Researcher: The target is an XRE family transcriptional regulator from Actinomycetota, possibly just one domain of it: MGRLRARGATSCQYALYMMRWLDRPPEDFLTGASSATGDPTLPAAGPDARLRWNLPQLHDALNRRRQDEALTWAQLAAELDCTPARLTNLRTAREADMALAMRVTQWLALPAARFIHPVTAEDLAAR

The starting design is a 64-residue minibinder: QEEREEREDELLDFMEEMLDNDDFGGDDNFDFIISIFRSIAAPLASSGSPRASRVLRRMHRRIR

This is the structural model for those sequences.
């Protein structure tokens, strides 16, 4: 039966699992050309691990680049076609909004794989 | 061969469960998941899987 289902996987975890199963990066599923440079290959995950967005790391990278370009959060949100609240929610969200996360990595011109990492089932349960 | 078929069945089980969920259309990740479902189900349907063909038809009804 479904080992992935039985472990309380979220829709984001299923999506990343399926993309890894297909051996295709998330950028393949964007509606336009990807601006990312570098290796888009998703990291491997062992049988007891799932792929997950490292949203604090993503937000930290976004914030550093925002500061380097001397943008306010409101100006950045306008560039990302979202509200500033959505950017704040990104850092602390339990589950990734993949559409927003992909907009952020596209703005950074970095592959999503830089911000996706394996997390063991033990680590997921401990939260 | 048998292990591959089991994983394919697991993925089809998941797709059917998600399509049965009335809240699925409201999920933030809907567009990504639909694109992935098509990438998995289309090759299986082409190889003769009736189950995969049914999943594709259900999916098309949900997206128009």
């Amino acid at each position: 039966m479904g080992r992935l289902r039985a472990r309380g996987a979220t829709s984001c975890q299923y999506a990343l699992y399926m993309m890894r199963w297909l051996d295709r990066p998330p950028e393949d599923f964007l509606t336009g050309a990807s601006s990312a440079t570098g290796d888009p290959t998703l990291p491997a995950a062992g049988p007891d691990a799932r792929l997950r967005w490292n949203l604090p790391q993503l937000h930290d990278a976004l914030n550093r680049r925002r500061q380097d370009e001397a943008l306010t959060w409101a100006q950045l949100a306008a560039e990302l076609d979202c509200t500033p609240a959505r950017l704040t929610n990104l850092r602390t969200a339990r589950e990734a909004d993949m559409a927003l996360a992909m907009r952020v990595t596209q703005w950074l011109a970095l592959p999503a794989a830089r911000f996706i990492h394996p997390v063991t089932a033990e680590d997921l349960a401990a939260r | 061969q048998e292990e591959r078929e089991e994983r394919e069945d697991e993925l089809l089980d998941f797709m059917e469960e998600m399509l049965d969920n009335d809240d699925f259309g409201g999920d933030d990740n809907f567009d990504f998941i639909i694109s992935i479902f098509r990438s998995i189900a289309a090759p299986l349907a082409s190889s003769g899987s009736p189950r995969a063909s049914r999943v594709l038809r259900r999916m098309h009804r949900r997206i128009r």

How does it sit?

Modeller: Every structure and outcome here is a model prediction, so experiments might show different effects on binding. Two binder helices cover a largely hydrophobic patch. On the first, L11 and F14 lie against target M18 and its aromatic neighbours, while R7 hydrogen-bonds to target Y17. On the second, F32, I33, I36, F37 and I40 cover a surface that includes target A15, M18, M19, W21, L22, F29 and M98. Binder D27 and N29 hydrogen-bond to target S11, and binder D28 sits near the like charge of target D97.

Researcher: The first step is I40→R in the binder. What happens?

Modeller: I40 rests on target M18, W21 and L22. The substitution is predicted to be damaging. No reliable pose emerges, probably because a charged group suits this greasy spot poorly.

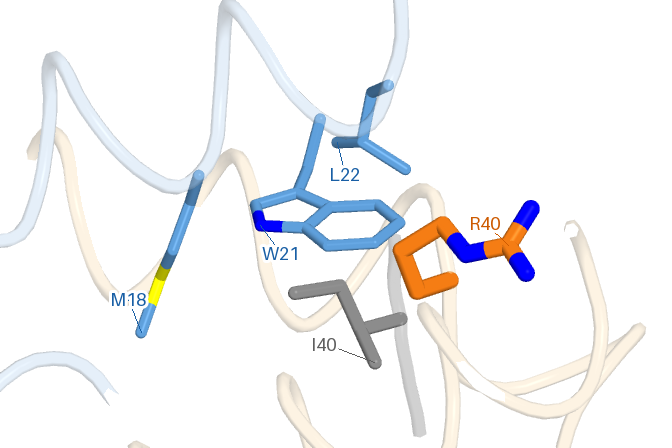
Binder I40→R beside target M18, W21 and L22, with the old side chain gray, the new one orange and target residues blue. Each close-up shows one of several predicted models, with close polar atoms joined by dashes; the discussion ignores those that don't recur across predictions.

Researcher: What about F30→R?

Modeller: F30 has no lasting contact with the target. Predicted affinity rises, and this becomes the incumbent, the best design so far. R30 makes no lasting contact either, but its surroundings shift. Binder N29 now hydrogen-bonds to target D97 and the A99 backbone, and binder M18 meets target S11, while binder D27, N29 and I33 let go of that serine. The effect looks indirect, perhaps from replacing an unused hydrophobic ring with a charge in an acidic stretch.

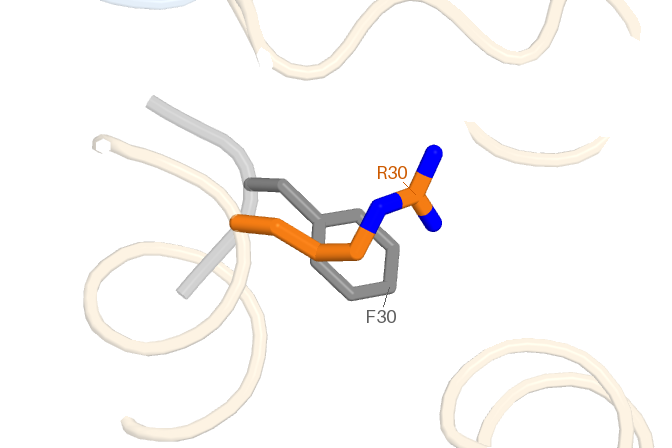
Binder F30→R, with no target residue near enough to draw.

Researcher: And D28→E?

Modeller: D28 only grazes target A99 and R103. The longer side chain is predicted to be tolerated, with no real gain, so the incumbent stays. E28 forms salt bridges with target R86 and R103 but also approaches target D97, and that repulsion may cancel the benefit.

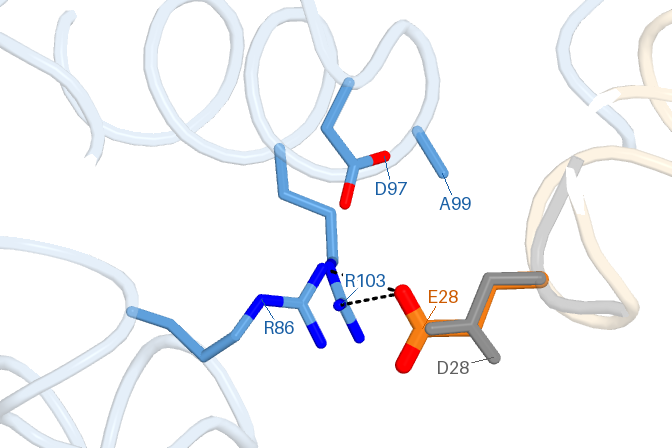
Binder D28→E with target R86, D97, A99 and R103.

Researcher: Next come R7→Y, M18→F and F24→L together.

Modeller: In the incumbent, R7 brushes target W21, binder M18 lies on target S11 and Y14, and the loop residue F24 just reaches S11. Predicted affinity falls, and the trio is dropped. Without a dependable pose, I can't say which substitution is responsible.

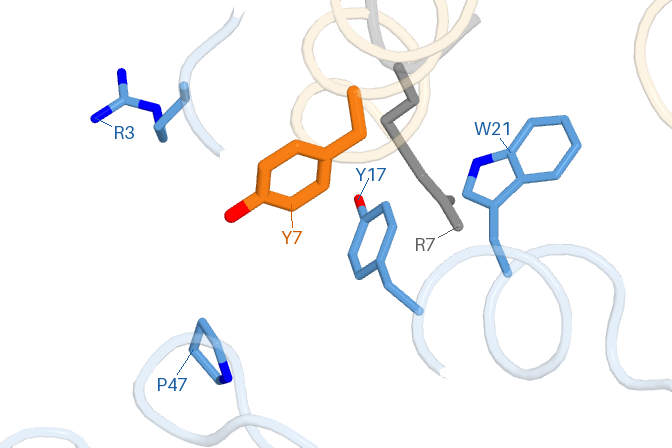
Binder R7→Y with target R3, Y17, W21 and P47.

Researcher: How does L11→A fare?

Modeller: L11 nestles against target Y17, M18 and W21. Trimming it is predicted to be damaging, and the placement becomes uncertain. Alanine is probably too short to fill the space among those large side chains.

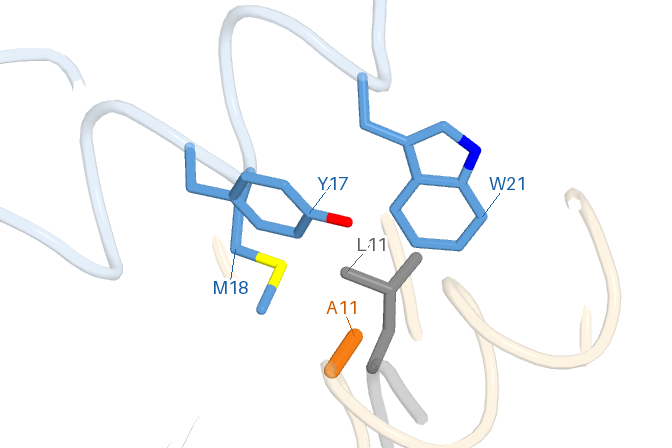
Binder L11→A with target Y17, M18 and W21.

Researcher: What does N29→K do?

Modeller: N29 sits against target A99 and hydrogen-bonds to its backbone and to target D97. With lysine, predicted affinity falls. K29 hardly reaches A99, and binder F32 loses target M102, although binder M15 picks up target M18. A positive charge near D97 sounds attractive, but lysine apparently can't reproduce the short amide's hydrogen bonds.

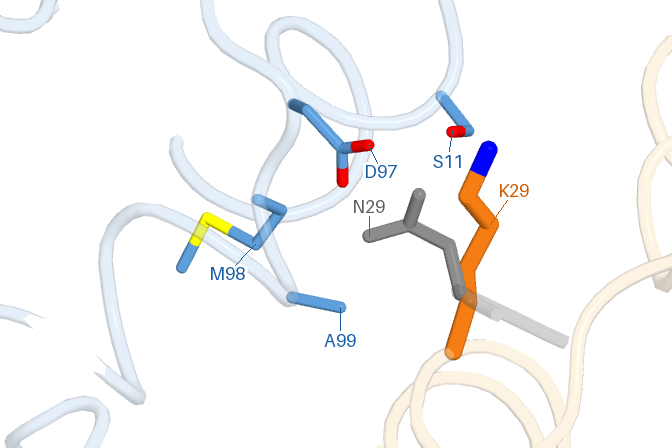
Binder N29→K with target S11, D97, M98 and A99.

Researcher: And N29→D, at the same position?

Modeller: It replaces that same hydrogen-bonding amide with an acid of similar shape. This is predicted to be damaging too, with no settled pose. Aspartate lacks the amide's donor and would face the negative charge of target D97. Since both charges lose, the site seems to prefer a compact, neutral group.

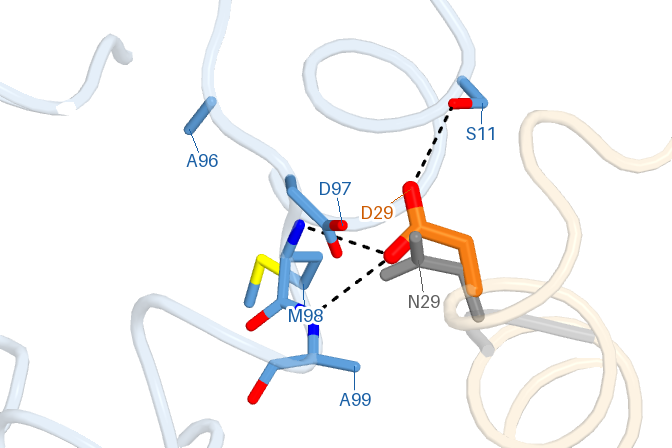
Binder N29→D with target S11, A96, D97, M98 and A99.

Researcher: Now E6→D, F32→Y and I36→F.

Modeller: E6 has no regular partner. F32 is surrounded by target M19, P26, F29, M98 and M102, and I36 by target A15, M18, M19 and F29. Predicted affinity falls sharply, and no convincing pose remains. A buried hydroxyl at 32 or extra bulk at 36 could disturb the fit, but the step doesn't separate the substitutions.

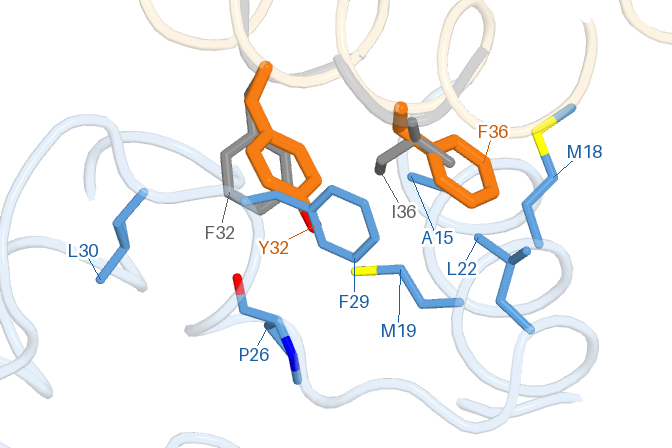
Binder F32→Y and I36→F, laid onto the earlier design's pose, with target A15, M18, M19, L22, P26, F29 and L30.

Researcher: What of R7→V, F14→E and I36→W?

Modeller: R7 skims target W21, F14 leans on target A6, Y14 and Y17, and I36 fills the hydrophobic site just described. The combination is predicted to be severely damaging, leaving the pose unresolved. Tryptophan may crowd its site, and glutamate puts a charge against aromatic rings. Both variants with an aromatic at 36 lose heavily, though each carries other changes.

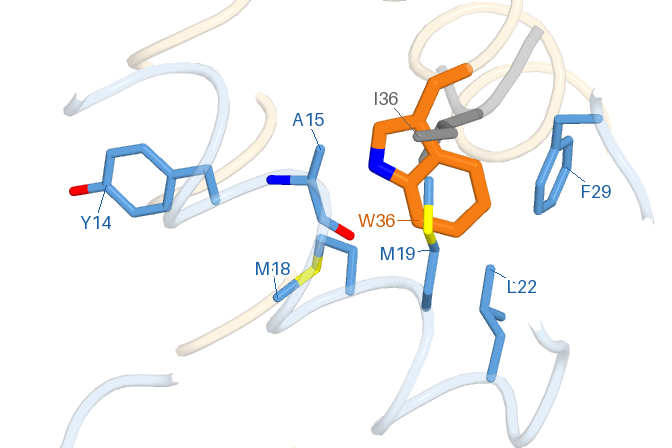
Binder I36→W with target Y14, A15, M18, M19, L22 and F29.

Researcher: How about G25→A with I40→K?

Modeller: G25, in the loop, hydrogen-bonds through its backbone to target S11, and I40 still covers target M18, W21 and L22. There is a large fall in predicted affinity, with no trustworthy pose. Lysine probably repeats arginine's mismatch at 40, and alanine may also restrict a loop shape that glycine allows.

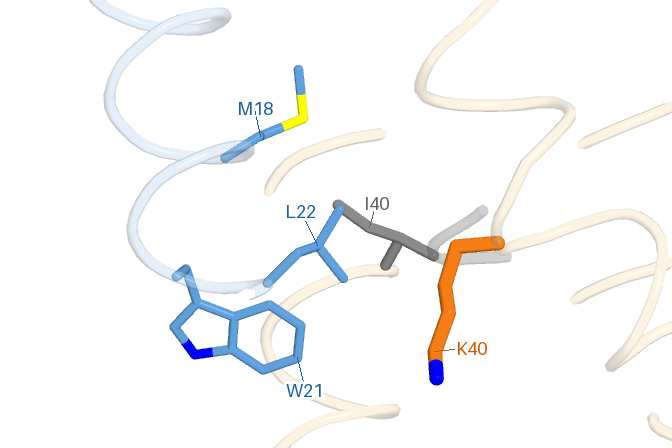
Binder I40→K with target M18, W21 and L22.

Researcher: And G26→S with S35→R?

Modeller: G26 has no steady partner, and S35 barely reaches target F29. The pair is predicted to be advantageous and joins R30 in the incumbent. S26 hydrogen-bonds to target D97, while binder N29 gives up that bond and simply rests against it. R35 hydrogen-bonds to the backbone of target F29. Binder M15 and I33 gain packing on target M18 and S11 respectively, and binder F32 loses target M19. Either new polar contact at the rim could account for the gain.

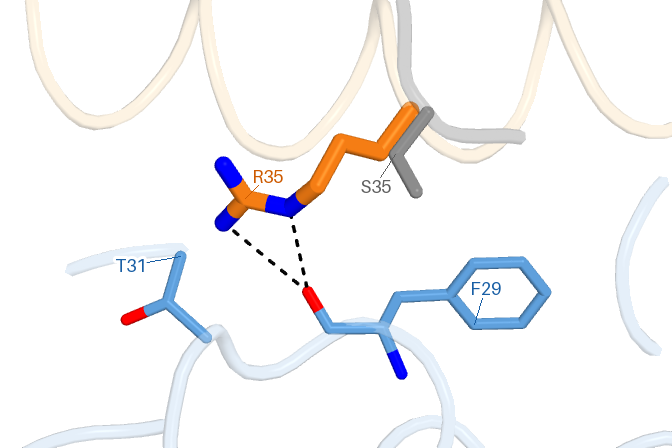
Binder S35→R with target F29 and T31.

Researcher: What happens with E17→D?

Modeller: E17 makes only glancing contact with target R5. Predicted affinity is essentially unchanged, and the incumbent stands. D17 lies against target R3 and forms salt bridges with both R3 and R5. Such pairs near the end of the target chain may be too exposed or mobile to add much.

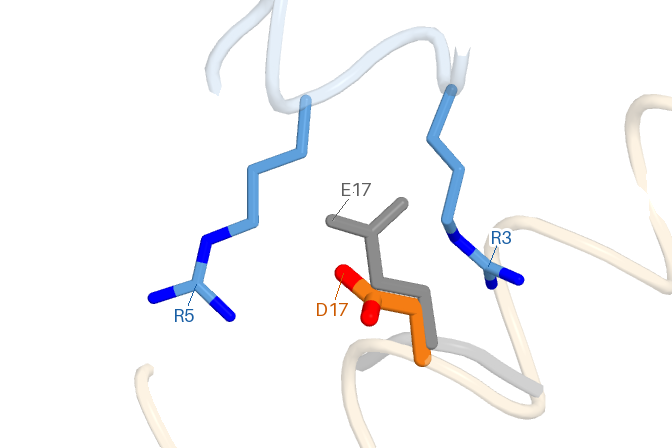
Binder E17→D with target R3 and R5.

Researcher: And F24→K in the loop?

Modeller: F24 now has no persistent contact with the target. Predicted affinity falls steeply. K24 has none either, so the contacts don't explain the loss. The ring may support the binder's own fold, but that is a guess.

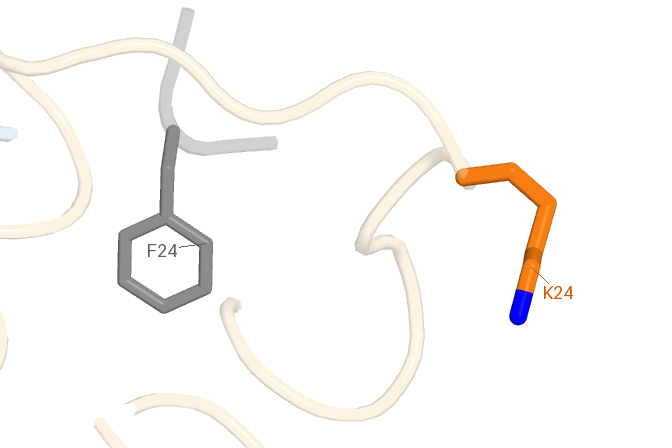
Binder F24→K, with the old binder laid onto the new pose and no target residue near enough to draw.

Researcher: What does F14→V do?

Modeller: F14 currently lies on target S11 and Y14. The smaller residue is predicted to be advantageous and is carried forward. V14 keeps target Y14 and adds L4, R5 and M18. A compact hydrophobic side chain may let the surfaces settle together better than the ring does, without the charge that glutamate brought here.

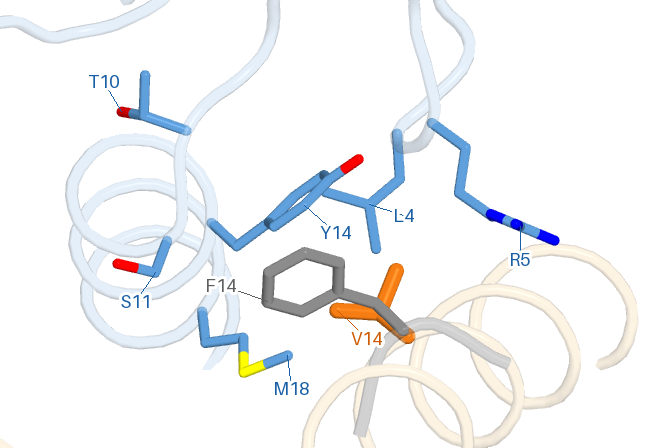
Binder F14→V with target L4, R5, T10, S11, Y14 and M18.

Researcher: Next, E3→K with E10→D.

Modeller: E3 has no stable contact, and E10 rests on target L4. Together they are predicted to be damaging, so neither is kept. K3 finds no partner, and D10 touches target M1 instead of L4. Lost packing or aspartate's weaker preference for helices might matter, though the charge reversal at 3 can't be excluded.

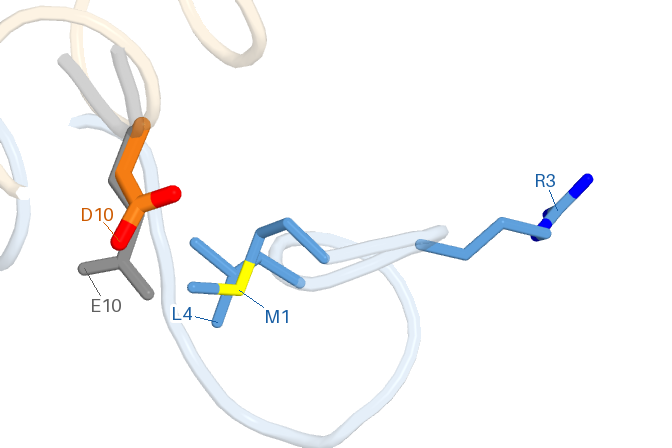
Binder E10→D with target M1, R3 and L4.

Researcher: And D13→Q, E17→D and D28→E together?

Modeller: In the incumbent, D13 grazes target R5, E17 forms a salt bridge with R5, and D28 forms one with target R103. Predicted affinity rises, making this the new incumbent. Neither Q13 nor D17 holds a steady contact, and binder V14 also leaves R5. E28 keeps the R103 bridge and adds packing on target A99, while binder I33 gains target M98. The second helix may be seated better. E17→D and D28→E were each neutral alone, but in earlier backgrounds, so that doesn't establish D13→Q as the cause.

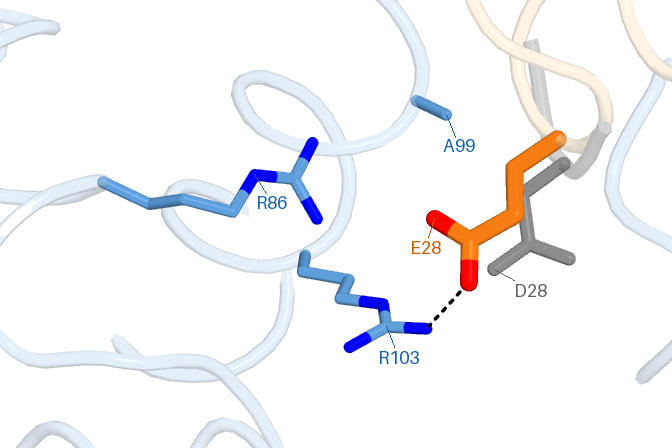
Binder D28→E with target R86, A99 and R103.

Researcher: Which design is best overall?

Modeller: That last incumbent, with predicted affinity far above the start and a confidently modelled interface. It carries D13→Q, F14→V, E17→D, G26→S, D28→E, F30→R and S35→R.

Its sequence is: QEEREEREDELLQVMEDMLDNDDFGSDENRDFIIRIFRSIAAPLASSGSPRASRVLRRMHRRIR

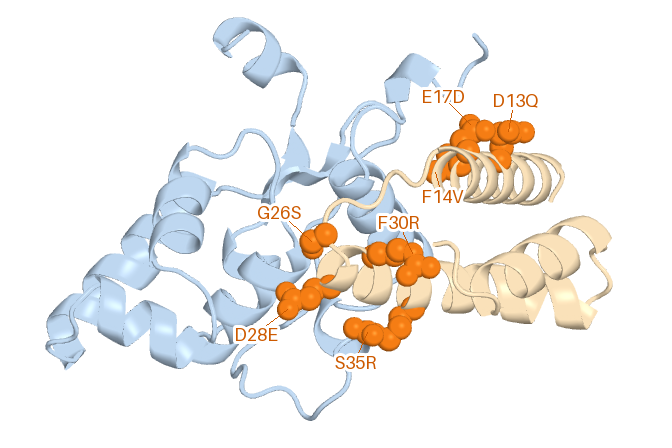
The final complex, with the target pale blue, the binder pale orange and the side chains that differ from the start as orange spheres.

Researcher: So what does this target want from a binder?

Modeller: The predictions favor a closely fitted hydrophobic core around target M18. That means leucine at binder 11 against target Y17 and W21, compact valine at 14 against target Y14, and isoleucine at 40 against target W21 and L22. Binder F32 and I36 cover the side around target F29, although their replacements appear only in combinations. Binder M15, M18, I33 and F37 complete the packing.

At the rim, the predictions favor a neutral amide at binder 29 for the backbone of target M98 and A99. The best design also has serine at 26 for target D97, glutamate at 28 for target R103, and arginine at 35 for the target F29 backbone. Away from direct contact, arginine is preferred to phenylalanine at 30, yet phenylalanine is strongly preferred to lysine at 24.

They argue against a charge at 29, a positive charge at 40, shrinking 11 and, less certainly, aromatic bulk at 36. Extra salt bridges alone bring no clear predicted gain.